# Mutating a minibinder against a Cytophagales response regulator

Target, a response regulator from Cytophagales (possibly a single domain of it): MHILVVDDLITDRFIVKKILQPEYHVTTLASAREAMAFASTRPFDIAILNVMLKDDLDGIDLLQDLREMKGPSFQAFAITCHVDDRRASLLLDSGFVEILKKPFDKDLFNRLLTKYRPAPTLVDAPKLRRRAA

Starting binder, 76 residues: SLSDEEVLEIIFKKIKKVLKKNGVDPNDNVKQDKYGKLLWRKYEYKEQGRKFTKEDREKELKDYGLDEKLVDELEQ

The site on the target is a helical stretch comprising Ile10, Thr11, Asp12, Arg13, Phe14, Ile15, Lys18 and Ile19, with Leu9, Lys102 and Pro103 in adjoining loops. The binder meets it with helices 1 and 2.

All structures here are computed, and each mutation's effect is inferred from a prediction of the interface, not measured. Every mutant is made from, and compared with, the best binder so far, called the template.

## Mutant 1: p.Asn29Tyr

Binder Asn29, in helix 2, rests against target Ile19 and hydrogen-bonds to the backbone of target Phe104. With tyrosine here, the predicted effect is negative. The mutant has no reliable placement on the target, so its contacts cannot be read. Losing the backbone bond may matter at this stage.

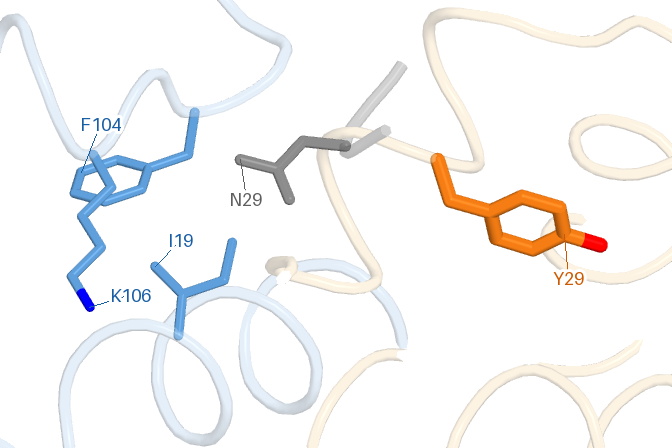
Close-up of p.Asn29Tyr overlaid on the template's pose, with the old side chain gray, the new one orange and target Ile19, Phe104 and Lys106 blue. Dashes in these pictures mark polar contacts in a single prediction; some don't hold up in repeat predictions, and the text doesn't count them.

## Mutant 2: p.Phe12Ala

In helix 1, binder Phe12 lies against target Phe14. The alanine mutant is a poorer predicted binder. Its docking is uncertain, perhaps because a methyl group cannot replace the surface that a ring offers.

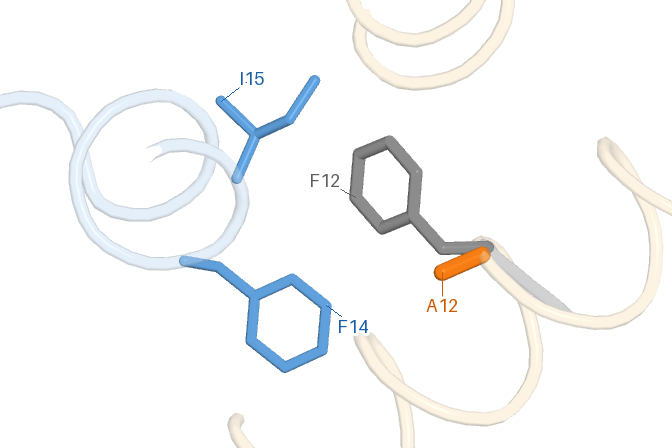
p.Phe12Ala superimposed on the template's pose, with target Phe14 and Ile15.

## Mutant 3: p.Trp40Leu

Binder Trp40, in helix 2, covers target Ile10 and Thr11. Leucine has a negative predicted effect, and no dependable pose emerges. It is hydrophobic but probably too small to stand in for the broad indole.

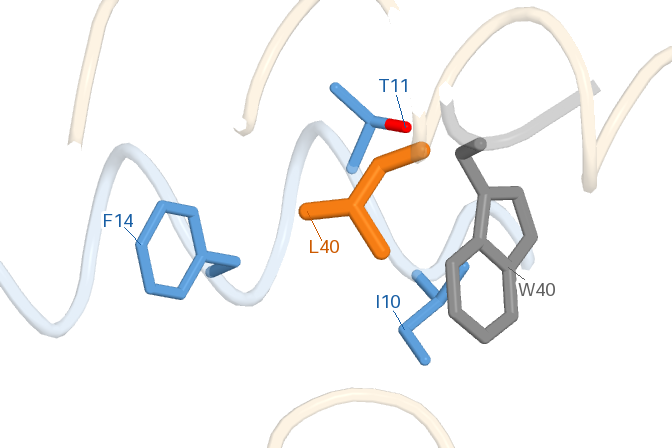
p.Trp40Leu beside target Ile10, Thr11 and Phe14.

## Mutant 4: p.Phe12Ile

Isoleucine now replaces binder Phe12, the ring against target Phe14. The result is a poorer predicted binder, again without a trustworthy pose. Hydrophobicity alone seems insufficient here, and a flat shape may matter.

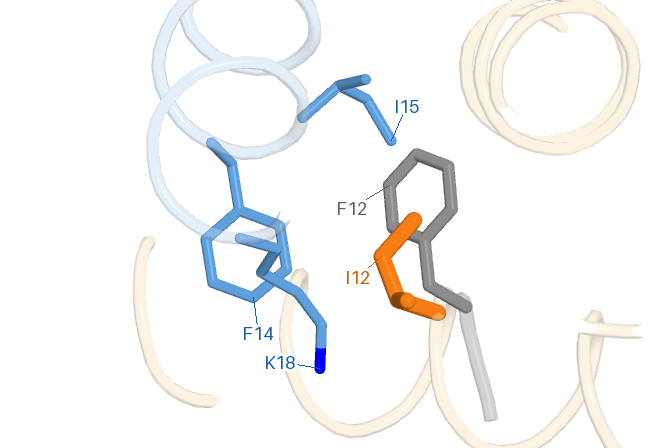
p.Phe12Ile with target Phe14, Ile15 and Lys18.

## Mutant 5: p.Asp33Trp

Binder Asp33, in helix 2, touches target Pro103 and sits near the like charge of target Asp12. The predicted effect of tryptophan is positive. Trp33 hydrogen-bonds to target Asp12 and packs against it, Lys102 and Pro103. The gain likely comes from trading repulsion for a hydrogen bond while filling the space between the target's helix and loop. This mutant becomes the template.

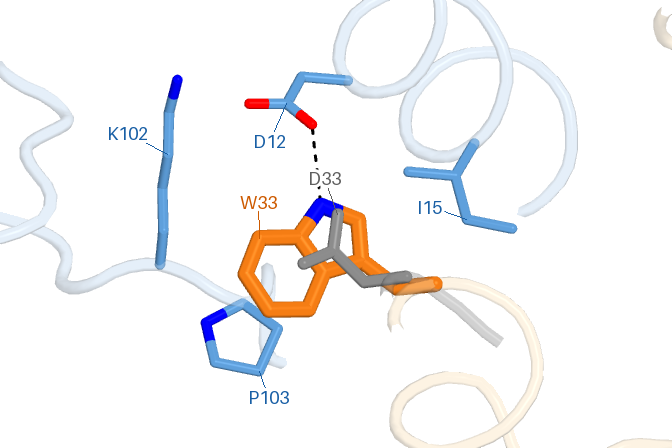
p.Asp33Trp among target Asp12, Ile15, Lys102 and Pro103.

## Mutant 6: p.Lys37Glu

One helical turn along, binder Lys37 forms a salt bridge with target Asp12. Reversing its charge gives a poorer predicted binder. Glu37 hydrogen-bonds to target Thr11, but it also brings a carboxylate close to Asp12, and that repulsion probably dominates.

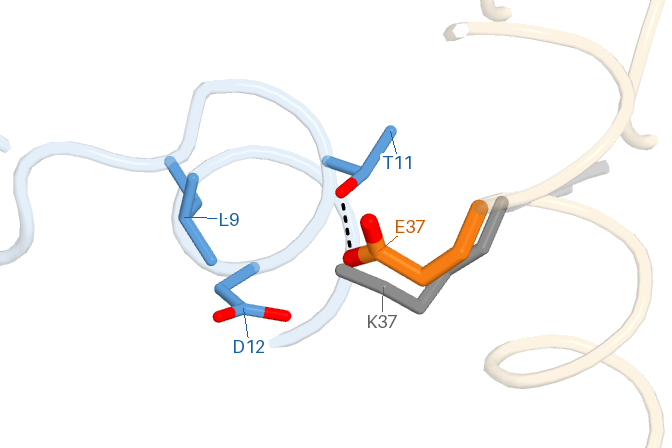
p.Lys37Glu near target Leu9, Thr11 and Asp12.

## Mutant 7: p.Glu9Gln

Binder Glu9, in helix 1, contacts target Phe14 and pairs with target Lys18 in a salt bridge. With glutamine, predicted binding is about the same. Gln9 keeps the Phe14 contact, and although the bridge disappears, binder Gln32 gains a hydrogen bond to Lys18. The bridge appears dispensable or easily replaced. The template keeps Glu9.

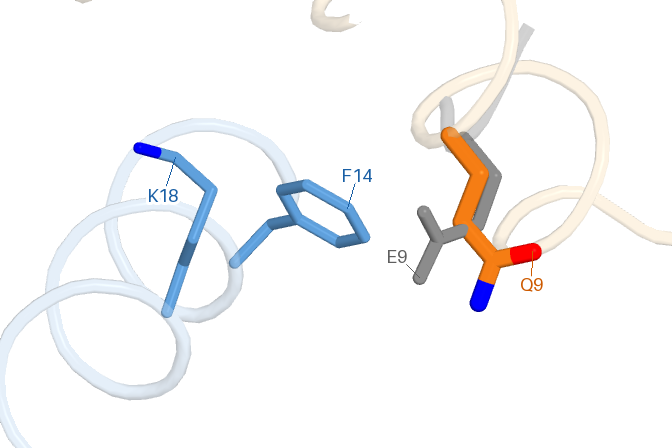
p.Glu9Gln with target Phe14 and Lys18.

## Mutant 8: p.Leu8Ile

Binder Leu8, in helix 1, sits against target Ile10 and Phe14. Its isomer isoleucine makes a far better predicted binder. Ile8 retains those contacts and also reaches target Thr11.

Elsewhere, binder Asn29 and Gln32 gain hydrogen bonds to target Lys18, while binder Glu9 loses its bridge to that lysine and binder Asp4 leaves target Ile10. Branching nearer the backbone may fit this patch more closely and reseat the binder, though the contacts do not show which shift matters most. Ile8 joins Trp33 in the template.

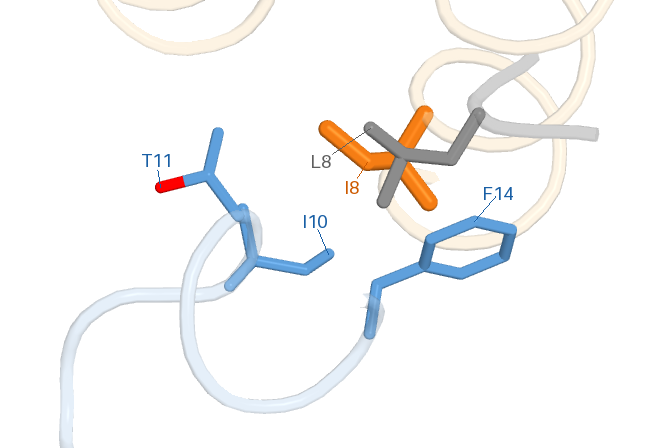
p.Leu8Ile against target Ile10, Thr11 and Phe14.

## Mutant 9: p.Phe12His

Binder Phe12, still against target Phe14, becomes histidine. The predicted effect is neutral. His12 touches target Phe14 and Ile15, while binder Gln32 loses its bond to target Lys18. A flat ring may supply what alanine and isoleucine lack, although those were tried on an earlier template. Phe12 stays.

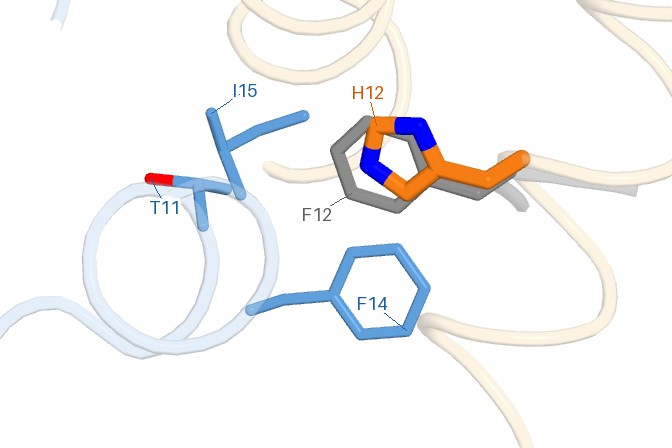
p.Phe12His with target Thr11, Phe14 and Ile15.

## Mutant 10: p.Trp40Met

Methionine takes the place of binder Trp40, which spans target Ile10 and Thr11. Here the predicted effect is negative. Met40 reaches Ile10 but not Thr11. Together with the leucine result, this suggests that the patch needs a broad side chain.

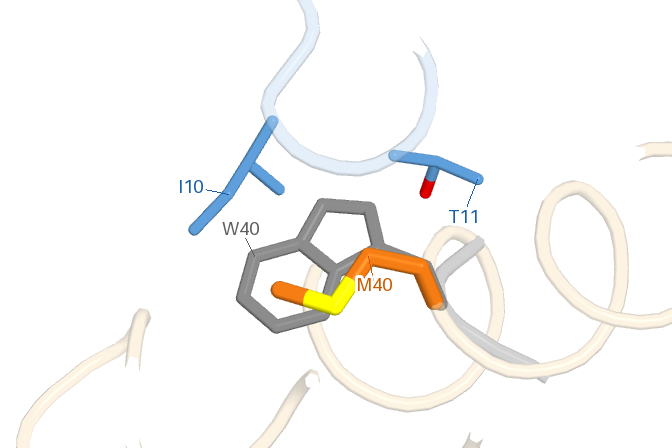
p.Trp40Met beside target Ile10 and Thr11.

## Mutant 11: p.Lys37Glu

In the template carrying Ile8, binder Lys37 leans on target Thr11 as well as bridging to target Asp12. Glutamate now yields a far poorer predicted binder. As before, it hydrogen-bonds to Thr11 and sits near Asp12, so charge repulsion remains the likely cause.

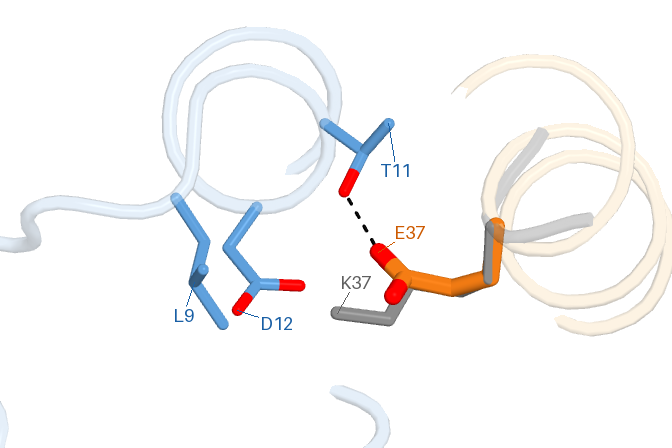
p.Lys37Glu in the Ile8 template, near target Leu9, Thr11 and Asp12.

## Mutant 12: p.Trp33Tyr

Binder Trp33 now hydrogen-bonds to target Asp12 and nestles against it, Ile15, Lys102 and Pro103. Tyrosine leaves predicted binding essentially unchanged. It preserves all of these except the Lys102 contact, suggesting that either aromatic hydrogen-bond donor can serve. The template retains Trp33.

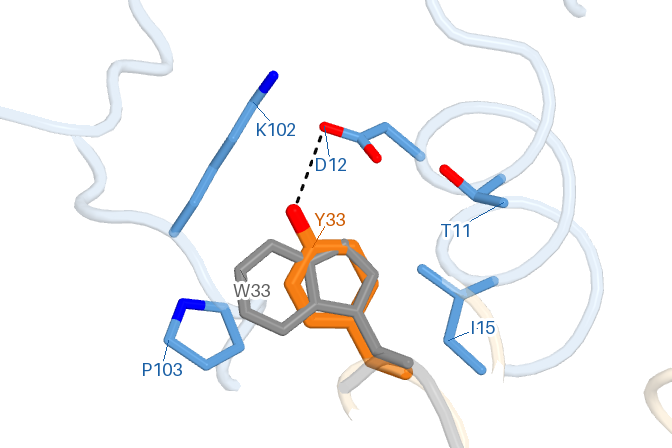
p.Trp33Tyr among target Thr11, Asp12, Ile15, Lys102 and Pro103.

## Mutant 13: p.Glu44Ser

Binder Glu44, in helix 2, has no consistent contact with the target. Serine makes little difference to the prediction. It makes no lasting contact either, which probably explains why, and it is not carried forward.

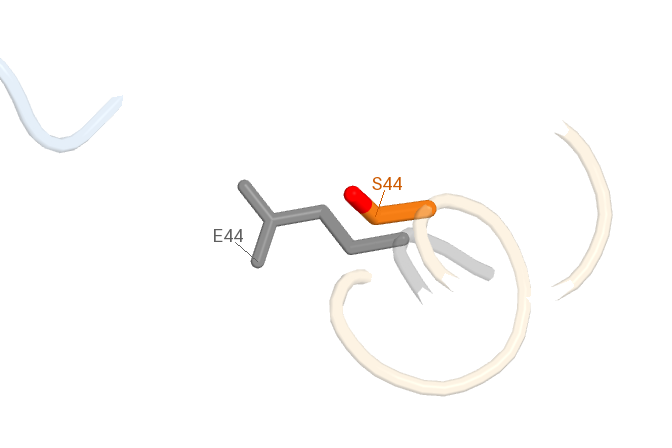
p.Glu44Ser, with no target residue near enough to draw.

## Mutant 14: p.Asn29Tyr

In the current template, binder Asn29 hydrogen-bonds to target Lys18 and touches target Ile19. This time the tyrosine mutant is a better predicted binder. Tyr29 gives up the Lys18 bond and lays its ring on target Ile15 and Ile19, a hydrophobic surface that plausibly suits it.

The same mutation is unfavorable in the starting binder. With Trp33 and Ile8 present, Asn29 no longer bonds to the target's Phe104 backbone, so replacing it may cost less, and a better-seated binder may accommodate the ring. Tyr29 enters the template.

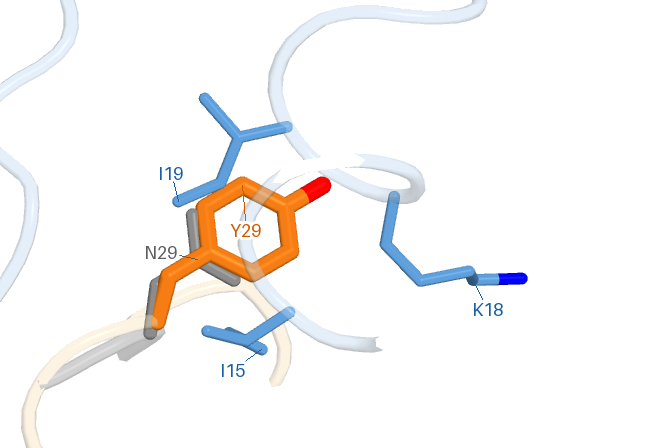
p.Asn29Tyr with target Ile15, Lys18 and Ile19.

## Mutant 15: p.Trp33Met

Binder Trp33, bonded to target Asp12 and in contact with Ile15, Lys102 and Pro103, becomes methionine. The predicted effect is strongly negative. Met33 still touches Asp12 and Pro103 but loses the hydrogen bond, Ile15 and Lys102, while binder Phe12 picks up target Thr11. Since tyrosine manages without Lys102, the missing donor and ring are the likelier causes. Merely removing the original negative charge seems not to be enough.

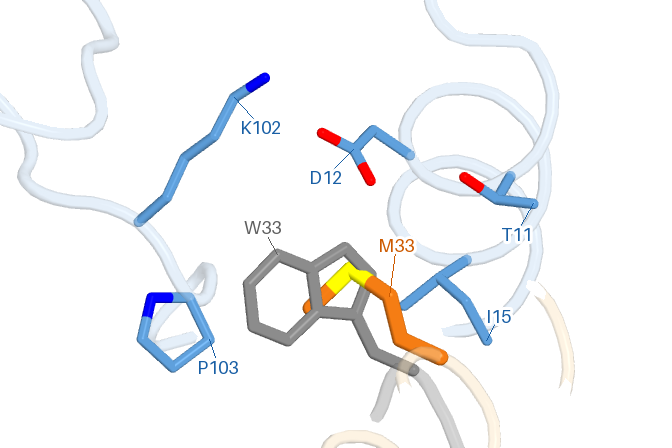
p.Trp33Met among target Thr11, Asp12, Ile15, Lys102 and Pro103.

## Mutant 16: p.Lys37Ile

Binder Lys37 currently hydrogen-bonds to target Thr11 and bridges to target Asp12. With isoleucine, the predicted effect is negligible. Ile37 loses both polar interactions and simply packs against Thr11, which may compensate. The glutamate penalty therefore seems to come more from adding a negative charge than from losing the bridge. Lys37 is kept.

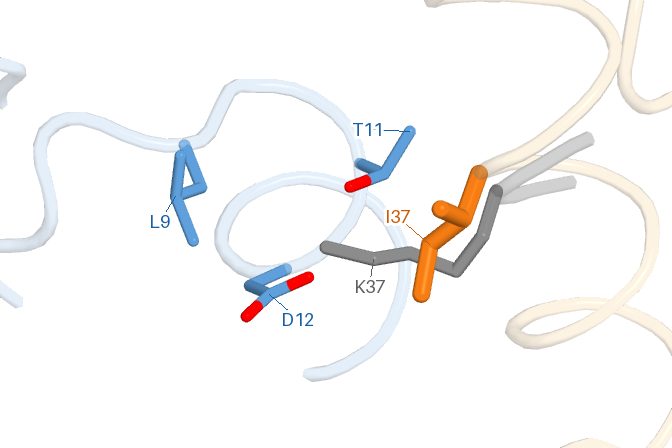
p.Lys37Ile near target Leu9, Thr11 and Asp12.

## Mutant 17: p.Val24Ile

Binder Val24 lies in a loop and has no stable target contact. The isoleucine mutant is a comparable predicted binder. Ile24 also stays off the target, so the extra carbon probably has little bearing on the interface. The template is unchanged.

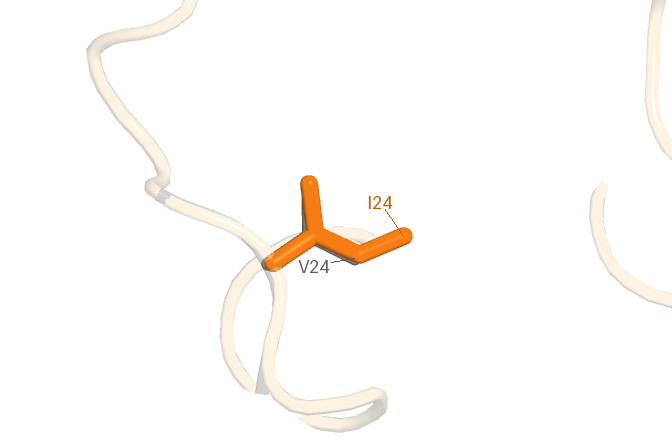
p.Val24Ile, with no target residue within drawing range.

## The final binder

The best design is mutant 14, carrying p.Leu8Ile, p.Asn29Tyr and p.Asp33Trp. It is a far better predicted binder than the start, and its interface is modelled with confidence.

Final sequence: SLSDEEVIEIIFKKIKKVLKKNGVDPNDYVKQWKYGKLLWRKYEYKEQGRKFTKEDREKELKDYGLDEKLVDELEQ

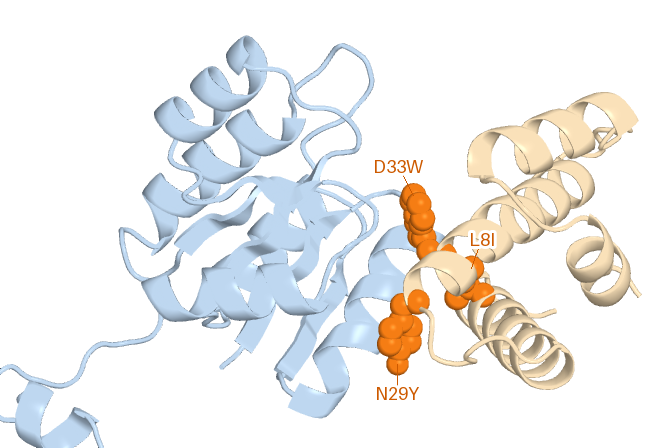
The final complex, with the target pale blue, the binder pale orange and side chains that differ from the start as orange spheres.

## What the target wants

The predictions favor close packing along the target's helix. Binder position 8 prefers isoleucine to leucine against target Ile10, Thr11 and Phe14. Binder position 40 does best with tryptophan over Ile10 and Thr11, with leucine and methionine both poorer. Binder position 12 appears to need a flat ring, phenylalanine or histidine, against target Phe14 and Ile15, rather than alanine or isoleucine.

At binder position 33, between target Asp12 and Pro103, the predictions favor an aromatic donor such as tryptophan or tyrosine, and strongly disfavor methionine. Binder Val30 also rests on Pro103, though it is untested. Tyrosine at binder position 29 helps cover target Ile15 and Ile19, but its predicted benefit appears only in the template that already has Ile8 and Trp33.

The charge to avoid is a negative one near target Asp12, at binder position 33 or 37. Salt bridges look optional, since binder position 37 accepts isoleucine as well as lysine and position 9 accepts glutamine as well as glutamate. Away from the interface, the mutations at binder positions 24 and 44 leave predicted binding about where it is.